Substitutions in a nanobody designed against 7,8-dihydroneopterin aldolase

The target is 7,8-dihydroneopterin aldolase from Lactobacillaceae.

Target sequence: MKIKLNDMQFHSYIGFYPAEREVGQDITVNLTLTLPDRPLETYLSDDLTQTVNYGDVYDLVTAMATAKNEIKLIETLAAQMIQAIHQQFPNEIEQINVRIKKHNLPINGILDSAEIELVG

Starting nanobody, numbered sequentially along the chain: QVQLQESGGGLVQAGGSLRLSCAASGSTISDYIMGWYRQAPGKQRELVAVIARSGTYIADSVKGRFTISRDNAKNTVYLQMDSLRPEDTAVYYCNAISRGTRGEQYWGQGTQVTVSS

All structures and binding effects described here are computed predictions, not measurements.

The first design makes Y57->F + R99->P in the nanobody, and the predicted effect is negative. In CDR2, phenylalanine still rests against target M64, A84 and Q87 but loses L60. In CDR3, proline gives up arginine's salt bridge to target D59 and its contact with Y58. Backbone hydrogen bonds from binder R53 and S54 also disappear. Either substitution could be responsible, and the starting sequence remains the incumbent, the best design so far.

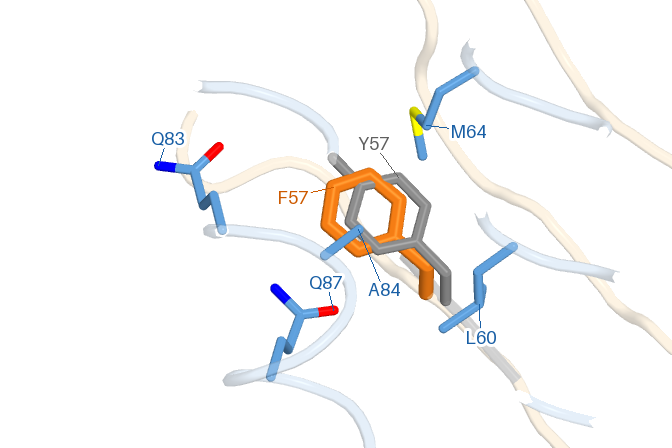
Y57->F near target L60, M64, Q83, A84 and Q87, with the old side chain gray, the new one orange and target residues blue. Dashes in these pictures mark polar contacts in a single prediction; the discussion ignores those that don't recur across predictions.

With I58->L, the predicted effect is neutral. This CDR2 residue hydrogen-bonds to target Q87 through its backbone, which leucine does just as isoleucine did. The substitution is not kept.

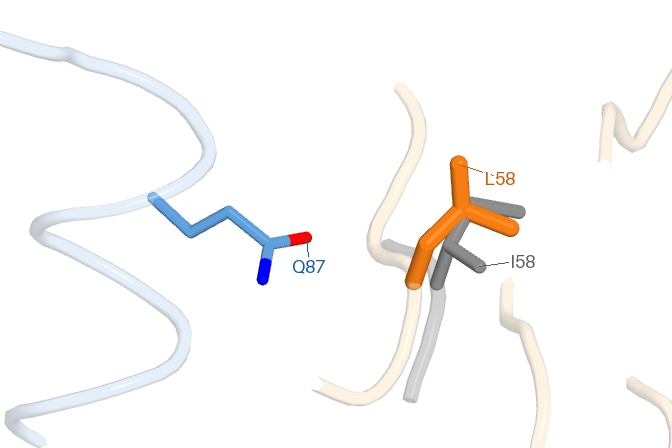
I58->L beside target Q87.

I58->D also has a neutral predicted effect and is set aside. The backbone bond to target Q87 survives the added charge, although other binder residues lose contact with target M64 and Y58. Side-chain identity seems to matter little here.

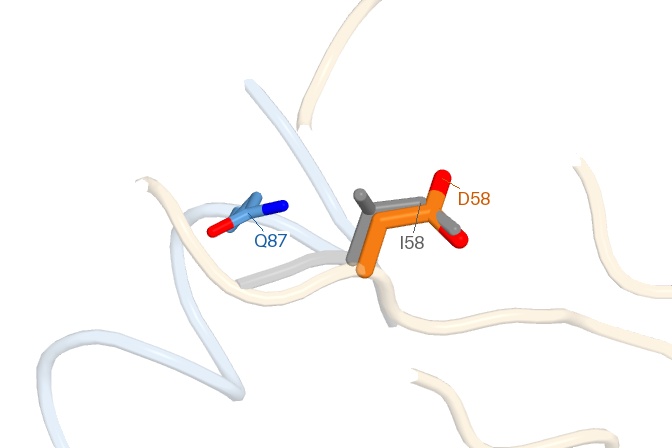
I58->D beside target Q87.

For R99->F + G103->S, both in CDR3, the predicted effect is strongly negative. Phenylalanine cannot form a salt bridge and only grazes target D59, while serine brushes target F10, T62 and T66. Binder L47, R53 and S54 lose contacts too. The missing charge pair is a plausible cause, but the substitutions are not tested separately.

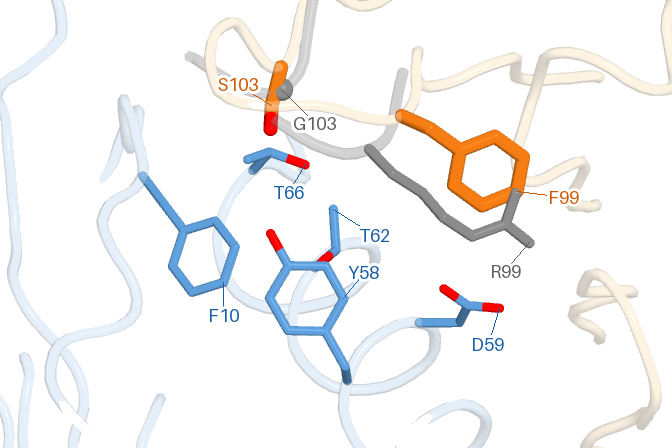
R99->F + G103->S with target F10, Y58, D59, T62 and T66.

The predicted effect of I33->R + S54->P is strongly negative. In the incumbent, I33 of CDR1 lies against target D59 and T62, and S54 of CDR2 hydrogen-bonds to target D56 through both side chain and backbone. Proline has neither a hydroxyl nor a backbone NH, and arginine is much longer than isoleucine. Either could disrupt the fit, but this design cannot be placed reliably on the target, so its contacts are unknown.

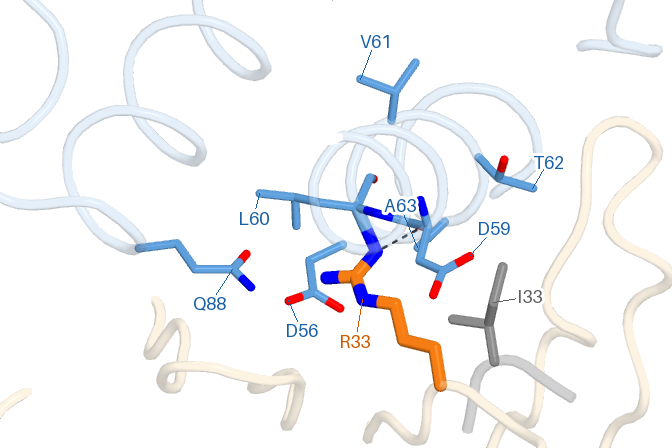
I33->R with target residues including D59, T62 and A63.

A single substitution, I33->L, has a strongly negative predicted effect as well. Again no dependable bound structure emerges. Leucine matches isoleucine in size and hydrophobicity but branches farther from the backbone, which suggests that shape matters beside target D59 and T62.

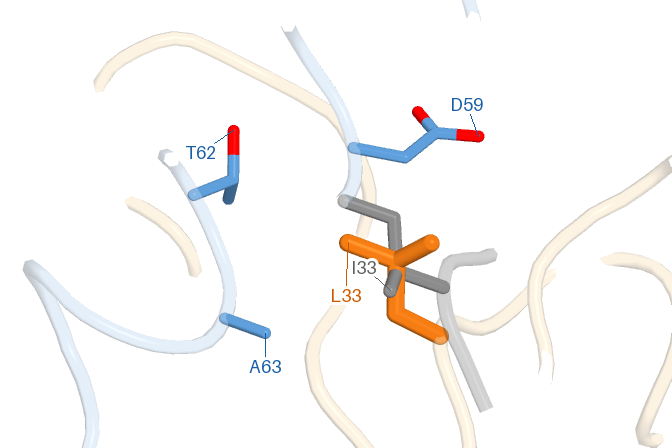
I33->L near target D59, T62 and A63.

Next comes I58->E + Q105->F, whose predicted effect is strongly negative. The nanobody's placement becomes uncertain. In the incumbent, Q105 of CDR3 touches target T66 and hydrogen-bonds to its backbone, a bond that a phenylalanine side chain cannot make. Since binder position 58 tolerates aspartate, suspicion falls on Q105->F, though the pair does not prove it.

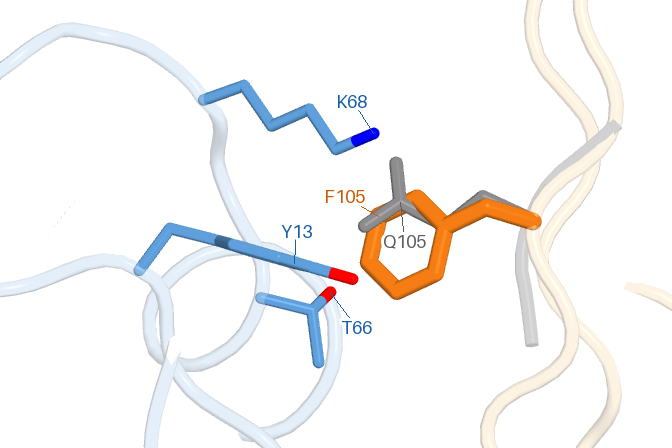
Q105->F, overlaid on the incumbent's pose, with target Y13, T66 and K68.

Y57->S produces a large negative predicted effect. The binder's tyrosine spans target L60, M64, A84 and Q87, a mostly nonpolar helical surface. Small, polar serine is probably unable to cover that patch, and the design has no well-defined position on the target.

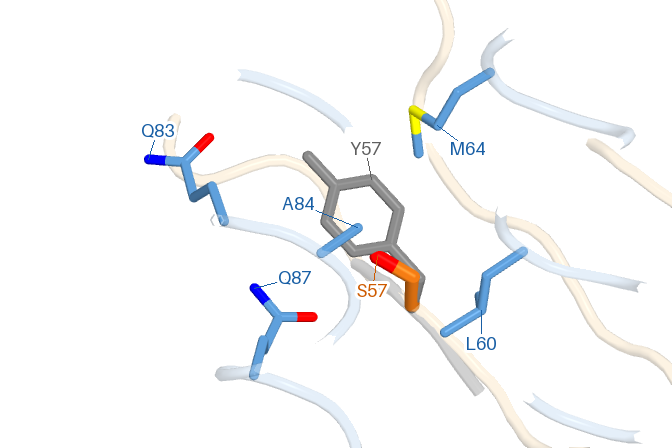
Y57->S, overlaid on the incumbent's pose, with target L60, M64, Q83, A84 and Q87.

For V50->I in CDR2, the predicted effect is neutral. Isoleucine keeps valine's contact with target A63 and, being one carbon larger, also reaches L60. There appears to be room for it but no clear benefit, so the starting sequence is still the incumbent.

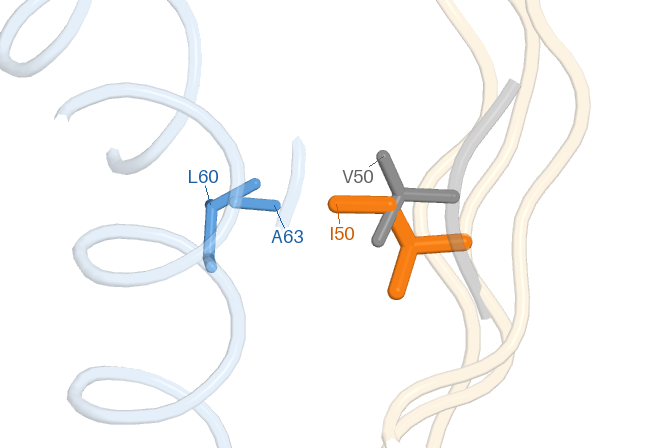
V50->I beside target L60 and A63.

G103->H has a positive predicted effect. Where glycine in CDR3 only skims target T66, histidine settles against target F10 and T62 and hydrogen-bonds to Y58. A ring that offers both a flat surface and polar nitrogens seems to suit this mixed patch, which serine hardly reached. Elsewhere, binder R45 gains a hydrogen bond to the backbone of target K68, while binder R99 loses contact with target Y58. This design becomes the incumbent, and H103 is carried forward.

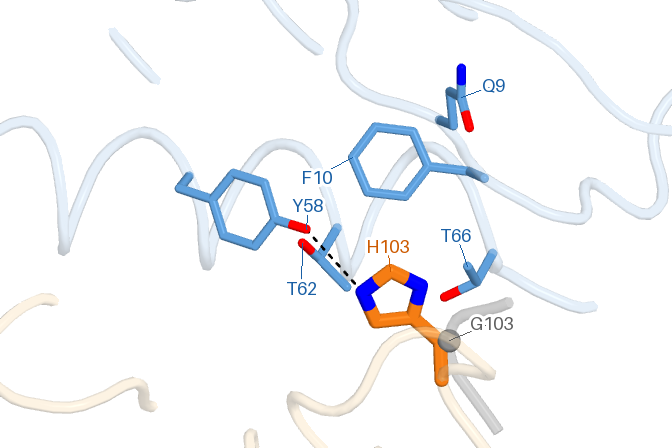
G103->H with target Q9, F10, Y58, T62 and T66.

Against the new incumbent, the predicted effect of G55->D is neutral. This CDR2 glycine makes only glancing contact with target D56 and Q88. Aspartate presses against D56 and adds a backbone hydrogen bond to it, but also brings two negative charges together, which may cancel the gain. Other contacts come and go, including a loss of packing on target M64. Glycine stays.

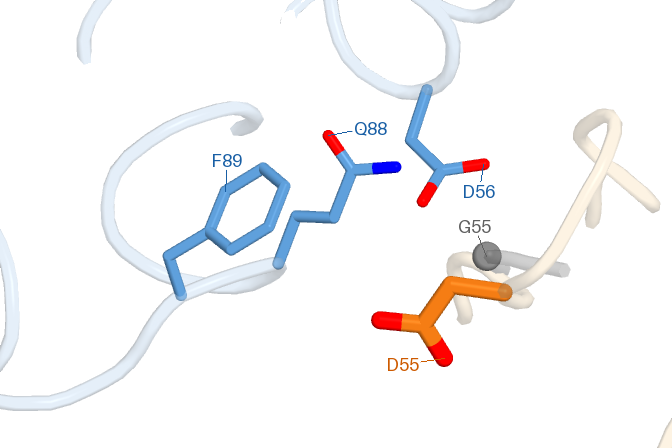
G55->D near target D56, Q88 and F89.

With Y57->D, the predicted effect is strongly negative. The incumbent's ring lies on target M64, A84 and Q87, whereas the aspartate design yields no trustworthy complex. A short, charged side chain probably both uncovers the patch and resists burial against it.

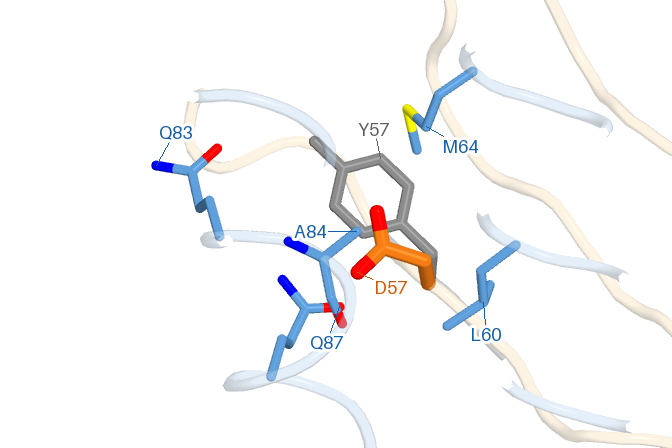
Y57->D, overlaid on the incumbent's pose, with target L60, M64, Q83, A84 and Q87.

Y57->L likewise gives a large negative predicted effect. Leucine touches target L60, A84 and Q87 but misses M64. Binder L47 also leaves that methionine, and binder R45 loses its bond to target K68. Hydrophobicity alone appears insufficient here, and the reach of an aromatic ring may be what is missing.

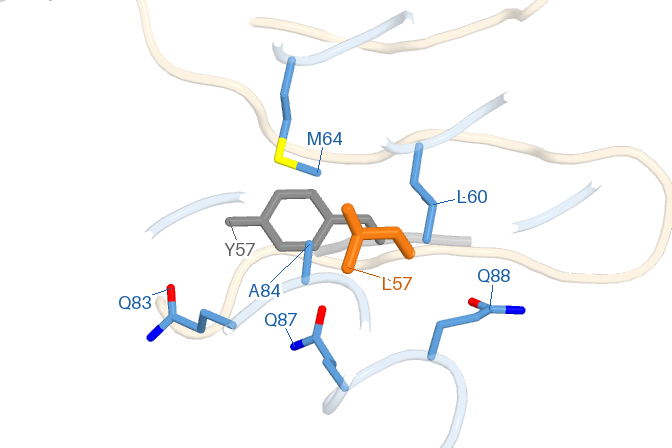
Y57->L with target L60, M64, Q83, A84, Q87 and Q88.

The predicted effect of I33->V is neutral, and isoleucine is retained. Valine holds on to target D59 but not T62. Binder R53 gains a backbone bond to target D56, while binder R45 loses its bond to target K68. Valine and isoleucine both branch at the beta carbon, which may explain why they are tolerated where leucine is not.

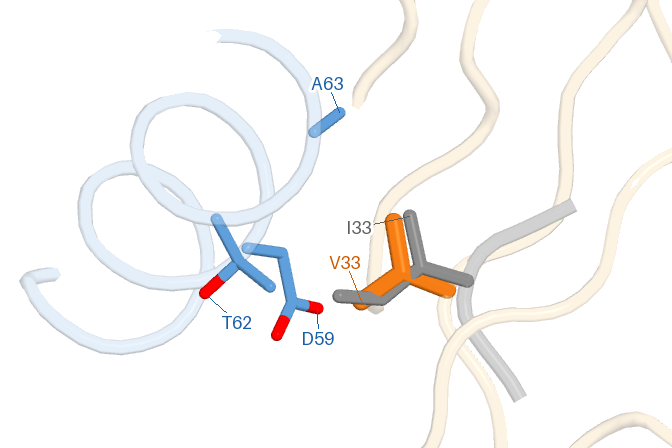
I33->V near target D59, T62 and A63.

Combining G55->E + R99->P has a strongly negative predicted effect. Glutamate touches target D56 and Q88, placing its charge close to that of D56, and proline removes the salt bridge to target D59. As in the earlier design containing P99, binder R53 and S54 lose backbone hydrogen bonds. Adding an acid while removing a base probably suits this acidic surface poorly, though the blame cannot be divided.

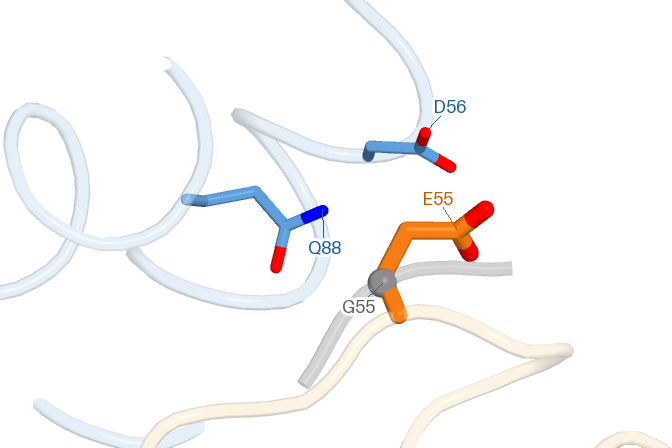
G55->E beside target D56 and Q88.

For T56->K + Y57->W, the predicted effect is positive. Lysine keeps threonine's backbone hydrogen bond to target Q88, and tryptophan covers target M64, A84 and Q87 as tyrosine did. Binder R53 and S54 even lose backbone bonds, so the contacts do not explain the gain. A broader ring could help, as could a positive charge near an acidic surface, but neither is isolated. Both substitutions join H103 in the incumbent.

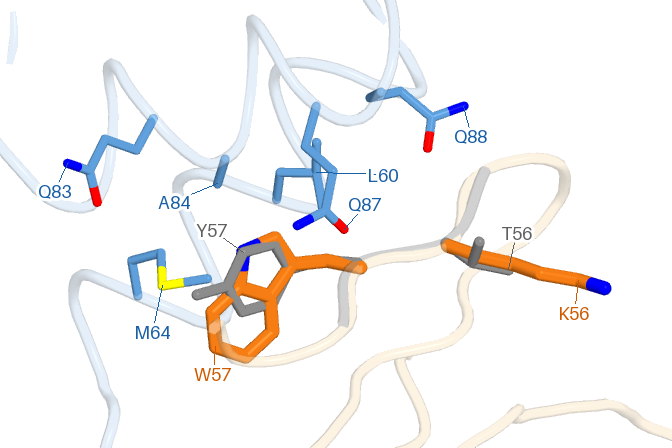
T56->K + Y57->W with target L60, M64, Q83, A84, Q87 and Q88.

On that background, G55->A has a positive predicted effect. Where glycine scarcely meets the target, alanine's methyl group sits against target D56 and L60. New hydrogen bonds link binder W57 to target Q83, the backbone of binder S54 to target Q88, and the backbone of binder R45 to target E70. Alanine plausibly fills a small gap without the repulsion that aspartate or glutamate brings, and it is kept.

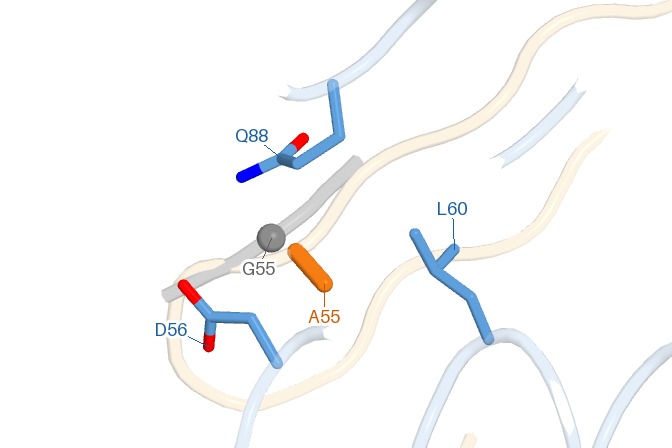
G55->A near target D56, L60 and Q88.

The best design overall therefore carries G55->A + T56->K + Y57->W + G103->H. Its predicted effect relative to the start is strongly positive, and its interface is modelled with confidence.

Final nanobody: QVQLQESGGGLVQAGGSLRLSCAASGSTISDYIMGWYRQAPGKQRELVAVIARSAKWIADSVKGRFTISRDNAKNTVYLQMDSLRPEDTAVYYCNAISRGTRHEQYWGQGTQVTVSS

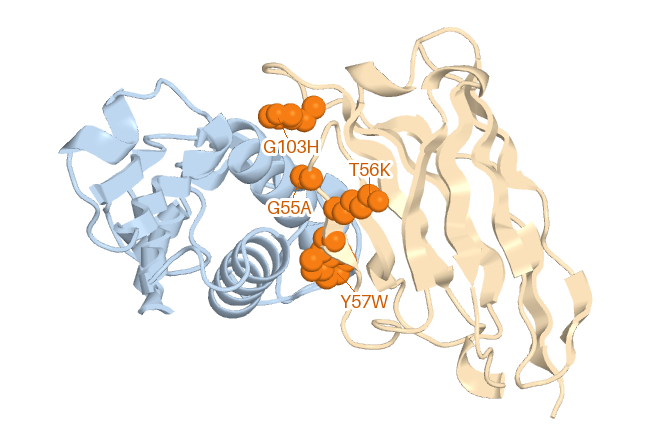
The final complex, with the target pale blue, the binder pale orange and side chains that differ from the start as orange spheres.

Against this target, the predictions favor a large aromatic residue at binder position 57, covering target M64, A84 and Q87. Tryptophan, together with lysine at binder position 56, does best among the designs tried. They also favor a small, uncharged side chain at binder position 55 beside target D56 and L60, and histidine at binder position 103 against target F10, T62 and T66. Binder position 33 appears to need a beta-branched residue, while position 58 works through its backbone and accepts varied side chains.

Binder R99, S54 and Q105 look worth keeping for their polar contacts with target D59, D56 and T66, respectively, although that evidence comes only from paired substitutions. Binder framework residues Y37, Q44, R45 and W107 meet the target loop at K68 and E70, but their preferences are untested. The predictions argue against serine, aspartate or leucine at binder position 57, leucine at 33, and giving up the positive charge at 99, and they show no benefit from placing an acid next to target D56.